# Swaps in a minibinder against a bacterial rolling circle replication-associated protein

Target sequence: MKLQEIRERTNYTYPLVASSKDVLCSWLSGQSAQYPYALTLTLKQTVQTNTALGSVNRSLKREDCIRIARRFQQKLNRQVFGKRAAESYGKGLRYMVVLEGERSDKRLHLHMAIGAVPRHIKPNVVVARIAAAKQLIVEIDTQYKVDIADSGWLEYIAKEATRNDTDNVLWELCN

Starting binder sequence: EDVTKGLSEFVIENLIQLVAIMIKEAEEGYTKEEIMKTEAYKLAHHMLKNSKELAEKLVDYVFQ

Co-folded model of the target and the binder:
Amino acid sequence: MKLQEIRERTNYTYPLVASSKDVLCSWLSGQSAQYPYALTLTLKQTVQTNTALGSVNRSLKREDCIRIARRFQQKLNRQVFGKRAAESYGKGLRYMVVLEGERSDKRLHLHMAIGAVPRHIKPNVVVARIAAAKQLIVEIDTQYKVDIADSGWLEYIAKEATRNDTDNVLWELCN
Amino acid sequence: EDVTKGLSEFVIENLIQLVAIMIKEAEEGYTKEEIMKTEAYKLAHHMLKNSKELAEKLVDYVFQ
């Protein structure tokens, strides 16, 4: 479709007020074939940080969650594709990443929709590779959940992505 | 300039809604730079497989 055709079709878009969050929810809910794996990681509530007076614990900030999620993606890509392909050739899985709990008393969670798994890798192997990658990240708690296609998990992630008016999607980690 | 090559009609329809949102923002006086910071742009960019080139071309058409 040409750019001019796209603009022309927007003239026929009826304004039943699609917000960007409504579009995100609709689009993500329709992506089950592209993201067959749903992952929920529970994060530890604090990280150690060094100060002039020694090591102290502080609460996780959004920047910490982004760093933790990026490290997890790197470890999982390595577990799935091997060190050479992941590190030297840029092989990686496809991700949508949502942060839950940033504005609540509840624990912080990372929700990931994961796709682009090589066809020869069976679901039970993917689950094992996720577990191995998780164990390499000290800031991720022992509790986690993996859902495989046909469980309504995209609807759950879409709900968390559109919760409130906050930007819950970690766009820098989505590909 | 086929910006939707390889995209399903479902994705194209959602992309058109994002363009309609950005046109409305432009009509309300938002600049291109301001629109490129919005969730609508970020989602469109993602739907275009993170192609900055295609996403910016799409925004350029918002201002035509």

The site on this replication protein has two main parts. The target's N-terminal segment, from Met1 to Thr10, meets the opening loop and helices 1 and 4 of the 64-residue binder. A second patch, around target Ser20, Val23, Leu24, Trp27 and Trp171, meets binder helices 1 and 3. All structures and binding effects described here are computed, and none has been measured.

## 1. I12V

I12V is predicted to be neutral. In binder helix 1, valine rests against target Met1 as isoleucine does, so the missing carbon appears dispensable. The starting design remains the current lead.

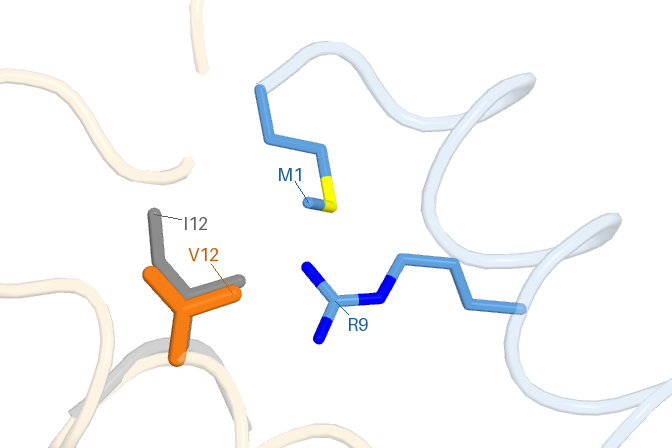
I12V near target Met1 and Arg9, with the old side chain in gray, the new one in orange and target residues in blue. Dashes in these pictures mark polar contacts in a single prediction; the discussion ignores those that don't recur across predictions.

## 2. D2E+I21E+M47D

By the model, D2E+I21E+M47D is far less likely to bind, and it is dropped. In the current lead, Asp2 hydrogen-bonds to the target's Met1 backbone, Ile21 lies against target Ser19 and Ser20, and Met47 covers target Trp27. The mutant cannot be placed reliably. Replacing two nonpolar contacts with carboxylates, which are costly to bury, is a plausible cause.

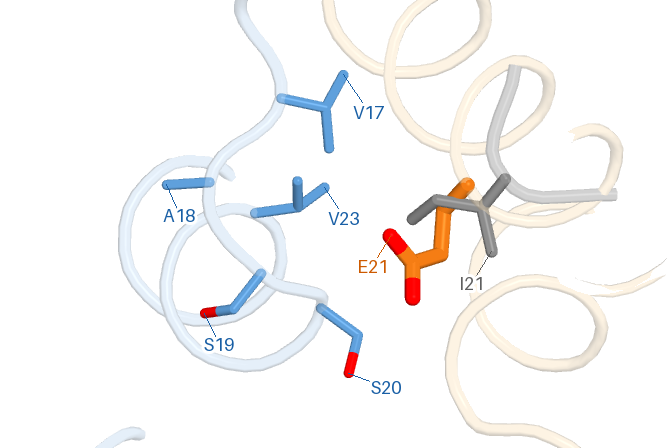
I21E beside target Val17, Ser19, Ser20 and Val23.

## 3. E39L

E39L is predicted to be beneficial and becomes the current lead. In binder helix 3, Glu39 hydrogen-bonds to target Ser20 and forms a salt bridge with Lys21, but also sits near the like-charged Asp167. Leucine gives up the polar bonds and fits against target Ser20, Lys21, Leu24 and Trp171. Added nonpolar contact and relief of the repulsion probably outweigh the lost bonds.

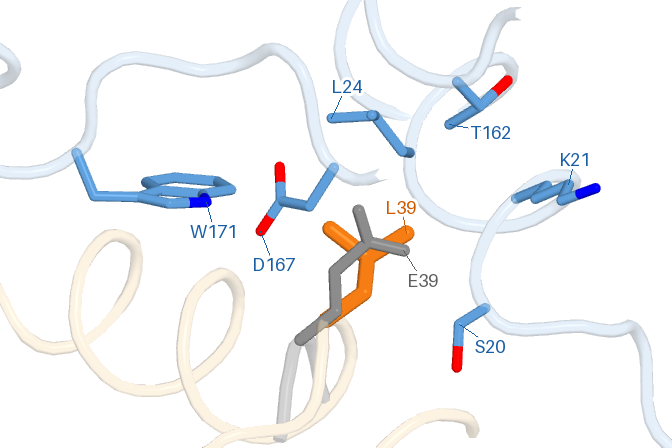
E39L among target Ser20, Lys21, Leu24, Asp167 and Trp171.

## 4. D2N+K42Q+M47I

D2N+K42Q+M47I is predicted to be strongly deleterious and is not kept. It removes the charge from Asp2, which contacts target Met1, and from Lys42, which lies on target Trp171. It also puts a β-branched residue in place of the flexible Met47 on target Trp27. Without a dependable bound structure, these effects cannot be separated.

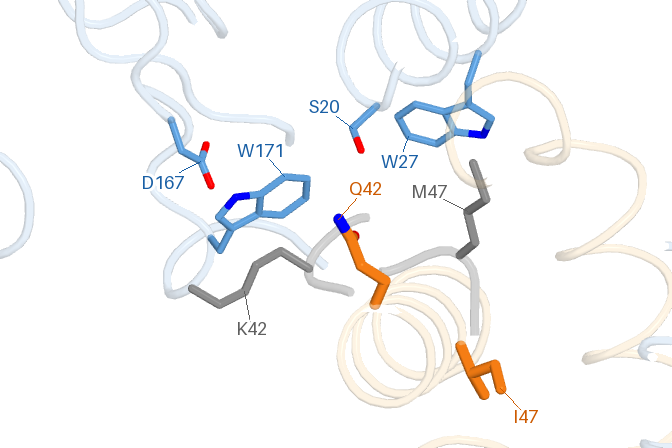
K42Q and M47I laid onto the earlier design's pose, near target Trp27, Asp167 and Trp171.

## 5. I12V+K24E+L39I

I12V+K24E+L39I is much less likely to bind, by the model, and the current lead stands. Its position on the target is uncertain. I12V is neutral alone, which points toward the other swaps: a charge reversal at Lys24, which only grazes target Val17, and altered branching at Leu39, next to target Leu24 and Trp171.

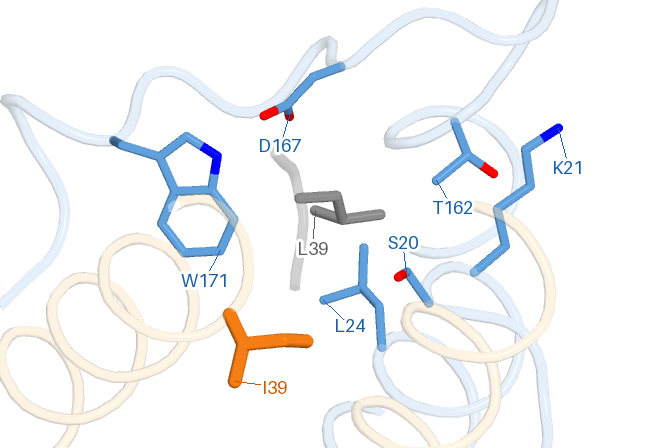
L39I laid onto the earlier design's pose, among target Ser20, Lys21, Leu24 and Trp171.

## 6. E1Y+T4E+L39Y

E1Y+T4E+L39Y is predicted to be very harmful and is set aside. Tyr39 keeps leucine's partners and also reaches target Asp167. In the binder's opening loop, Tyr1 finds no stable partner, while Glu4 hydrogen-bonds to the backbone of target Lys2 and Leu3 instead of Met1. Binder Asp2 and Val3 also lose their bonds to Met1. This rearrangement may explain the decline, although the tyrosine at 39 could contribute.

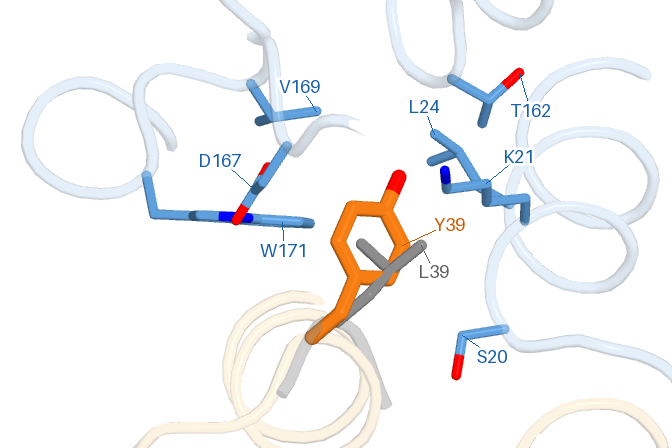
L39Y among target Lys21, Leu24, Asp167 and Trp171.

## 7. D2S

D2S is predicted to be deleterious, so Asp2 stays. Aspartate touches target Met1 and hydrogen-bonds to its backbone, whereas serine makes no consistent contact here. Farther away, binder Val19 loses target Ile6 and binder Ala20 loses target Thr10. A short, uncharged side chain may be a poorer partner for the target's positively charged amino terminus.

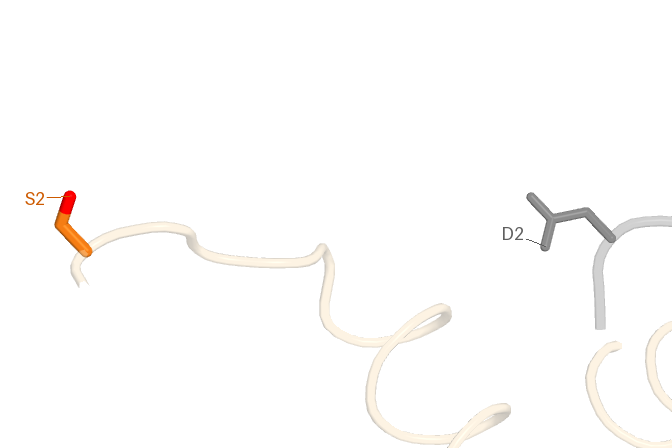
D2S, with the old binder laid onto the new pose and no target residue close enough to be drawn.

## 8. K24E

K24E makes the binder far less likely to bind, by the model, and is discarded. Lys24 in binder helix 1 only brushes target Val17, yet the mutant has no trustworthy placement. The contacts do not explain so large an effect. This swap alone could account for the result of mutant 5, leaving L39I unresolved.

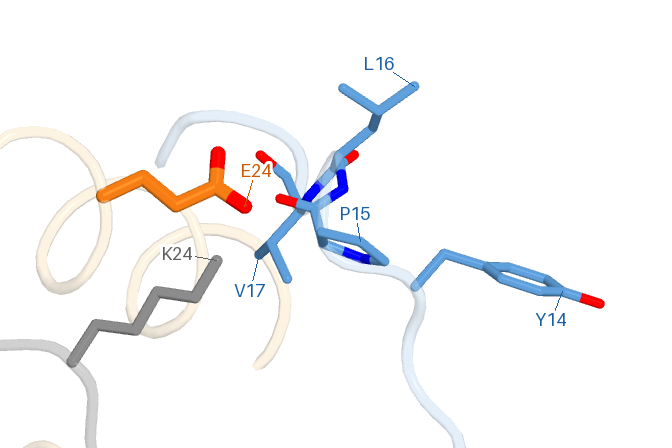
K24E laid onto the earlier design's pose, near target Tyr14, Pro15, Leu16 and Val17.

## 9. E9D+I21M+Y61H

E9D+I21M+Y61H is predicted to be highly harmful, leaving the current lead unchanged. The swaps shorten Glu9, which pairs with target Arg9, and reshape Ile21, which touches target Val17 and Ser19. They also replace Tyr61, which spans target Leu3, Gln4 and Arg7, with a smaller, more polar ring. No reliable complex emerges to show which matters most.

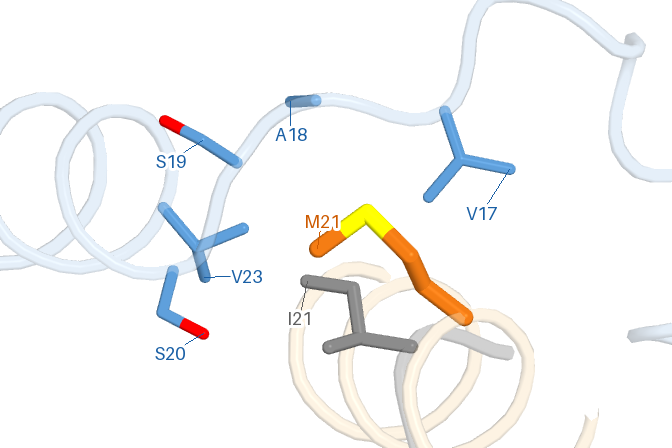
I21M laid onto the earlier design's pose, beside target Val17, Ser19 and Ser20.

## 10. E1L+D2E+A20Q

E1L+D2E+A20Q is predicted to be harmless but offers no advantage, and is not carried forward. Leu1 settles against target Leu3, while Glu2 loses the hydrogen bond to target Met1. Gln20 keeps target Thr10 and trades Thr13 and Val17 for Leu16. Gains and losses may cancel. The Asp2 hydrogen bond thus seems dispensable in this setting, where the negative charge is retained.

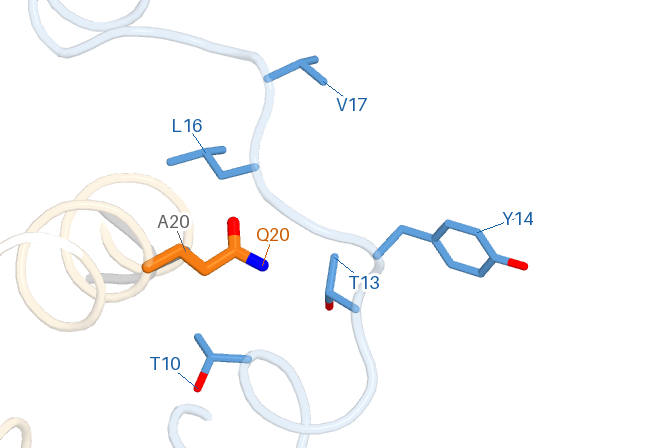
A20Q near target Thr10, Thr13, Leu16 and Val17.

## 11. V11T+N14Q+Q17K

V11T+N14Q+Q17K is more likely to bind, by the model, and becomes the current lead, with Leu39 retained. All three swaps lie in binder helix 1. Val11 hardly reaches target Trp27, whereas Thr11 both touches it and hydrogen-bonds to it. Gln14 stays on Trp27 but loses target Val23, and Lys17 touches Val23 as glutamine does. The new hydrogen bond is a plausible source of the gain, though no mutant tests it alone.

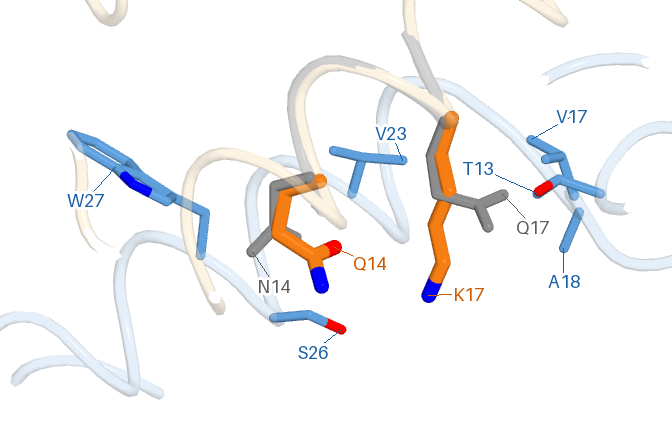
N14Q and Q17K near target Val23, Ser26 and Trp27.

## 12. T4I+A40Q+L58I

The swaps T4I+A40Q+L58I are together predicted to be severely deleterious, and none is kept. Ile4 lacks the hydroxyl of threonine, which hydrogen-bonds to the target's Met1 backbone. Gln40 adds bulk near target Ser20, and Ile58 reshapes a side chain that rests on target Leu3 and Ile6. The model finds no convincing arrangement, so the cause stays open.

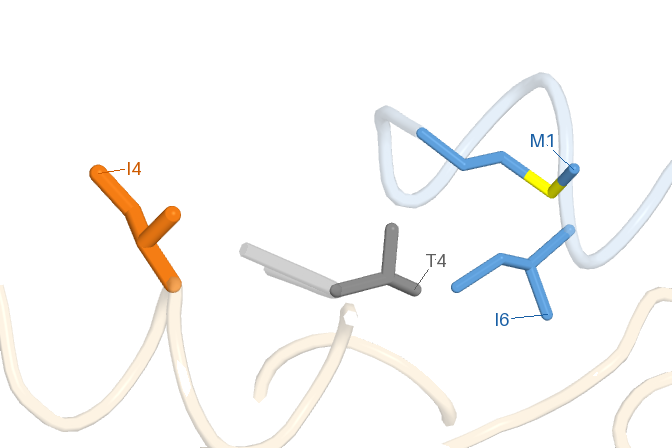
T4I laid onto the earlier design's pose, beside target Met1 and Ile6.

## 13. L39F+A40T+K42R

L39F+A40T+K42R is predicted to be helpful, and these helix 3 swaps join the current lead. Phe39 keeps target Ser20, Leu24 and Trp171 and extends to Thr162 and Asp167. Thr40 hydrogen-bonds to target Ser20, which alanine scarcely reaches. Arg42 stays on Trp171 but lacks lysine's salt bridge to Asp167. Binder His46 also gains hydrogen bonds to target Arg94. Fuller packing and new polar bonds may share the credit.

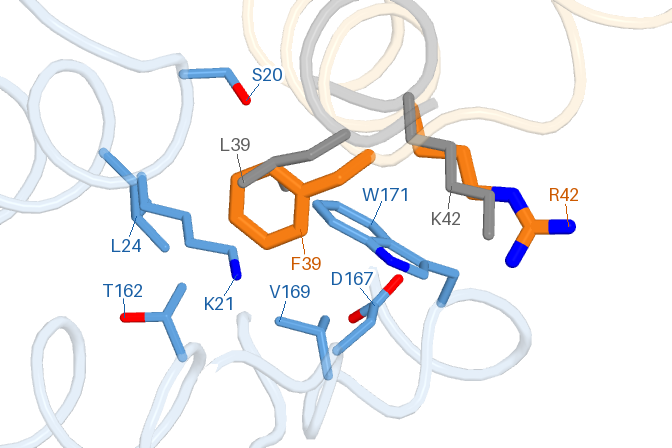
L39F and K42R among target Leu24, Thr162, Asp167 and Trp171.

## 14. F10H+E13A+R42I

By the model, F10H+E13A+R42I is much less likely to bind, and it is not adopted. Phe10 lies on target Ser26 and Trp27, but histidine holds neither, and Ala13 loses a marginal contact with target Arg9. Ile42 still touches target Trp171. The binder shifts, and its Leu43 also leaves Trp27, suggesting that weaker nonpolar cover of this tryptophan contributes.

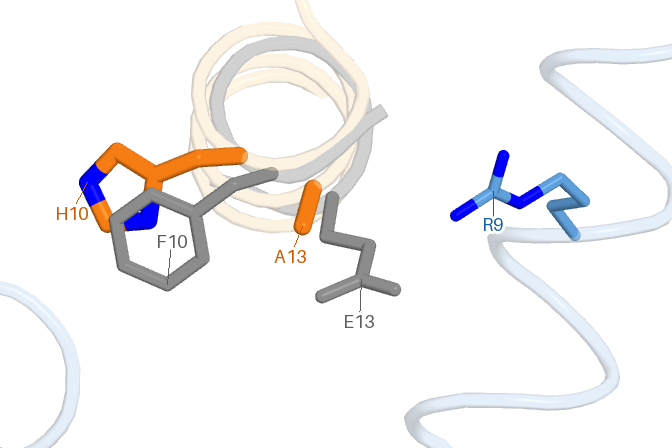
F10H and E13A near target Arg9, with the old binder laid onto the new pose.

## 15. D2S+T4S+L43I

D2S+T4S+L43I is predicted to be harmful, and the current lead holds. Both serines keep hydrogen bonds to the target's Met1 backbone. Ile43 retains target Leu24 and Trp171 but exchanges Trp27 for Ser20, and binder His46 loses its bonds to target Arg94. Since D2S is unfavorable alone in an earlier lead, the decline cannot be assigned to Ile43.

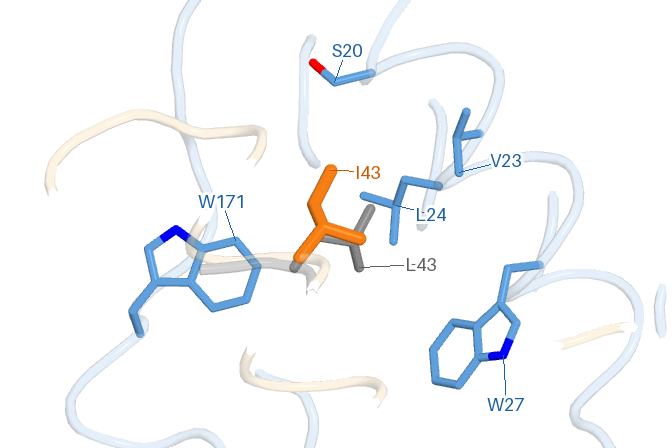
L43I among target Ser20, Leu24, Trp27 and Trp171.

## 16. E9V+R42Q+Y61F

The effect of E9V+R42Q+Y61F is predicted to be strongly deleterious, so it is dropped. Val9 cannot form the salt bridge to target Arg9, Gln42 removes a cation beside target Trp171, and Phe61 lacks tyrosine's hydroxyl near target Leu3, Gln4 and Arg7. The lost charges are plausible causes, but the bound structure is too uncertain to tell.

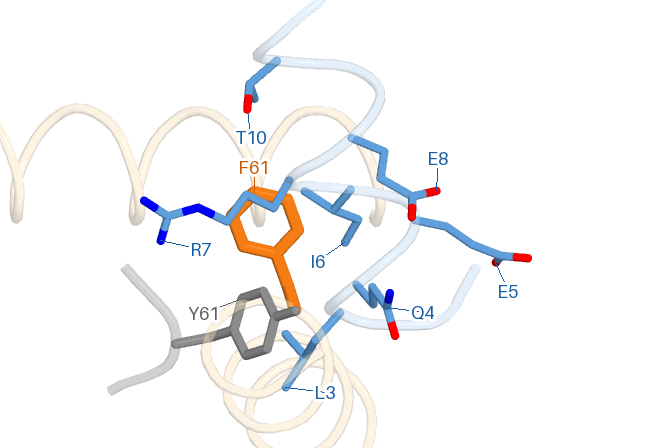
Y61F laid onto the earlier design's pose, near target Leu3, Gln4 and Arg7.

## 17. E9M+I23R+F39D

E9M+I23R+F39D is far less likely to bind, by the model, and is not kept. Met9 loses the salt bridge to target Arg9, while Arg23 gains a hydrogen bond to target Asn11. Asp39 keeps only glancing contact with the patch that phenylalanine fills and brings a negative charge near target Asp167. This is consistent with the inference from E39L that an acid suits this position poorly.

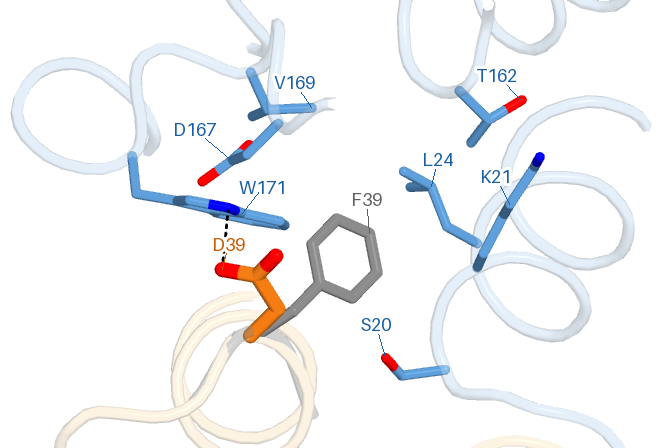
F39D among target Ser20, Leu24, Asp167 and Trp171.

## What the target wants from a binder

The best design is mutant 13, which differs from the start by V11T+N14Q+Q17K+E39F+A40T+K42R. By the model it is far more likely to bind than the starting design, and its interface is predicted with confidence.

Final binder sequence: EDVTKGLSEFTIEQLIKLVAIMIKEAEEGYTKEEIMKTFTYRLAHHMLKNSKELAEKLVDYVFQ

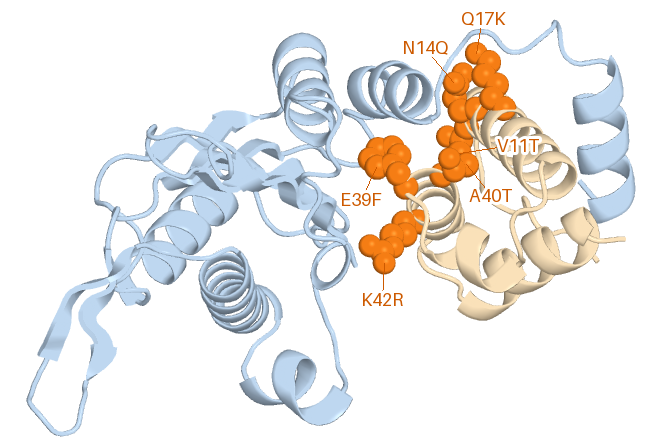
The final complex, with the target in pale blue, the binder in pale orange and side chains that differ from the start as orange spheres.

The predictions favor a large nonpolar side chain at binder position 39, against target Leu24 and Trp171. Leucine outperforms glutamate in a single swap, and phenylalanine works in combination, although the mutants carrying tyrosine or isoleucine fare poorly alongside other swaps. Around target Trp27, the favored design places Phe10, Leu43, His46 and Met47. Its small hydroxyl side chains, Thr11 and Thr40, hydrogen-bond to target Trp27 and Ser20, and its Arg42 lies on target Trp171.

At the target's N-terminal segment, the predictions favor keeping binder Asp2 and Thr4 beside Met1, Glu9 opposite Arg9, and the nonpolar cover from binder Val3, Ile16, Val19, Leu58 and Tyr61. Binder position 12 accepts isoleucine or valine.

The clearest swaps to avoid are D2S and K24E, each predicted to be harmful alone. On the weaker evidence of combined swaps, the predictions also disfavor acids at binder positions 21, 39 and 47, replacing Glu9, and withdrawing nonpolar contact from target Trp27.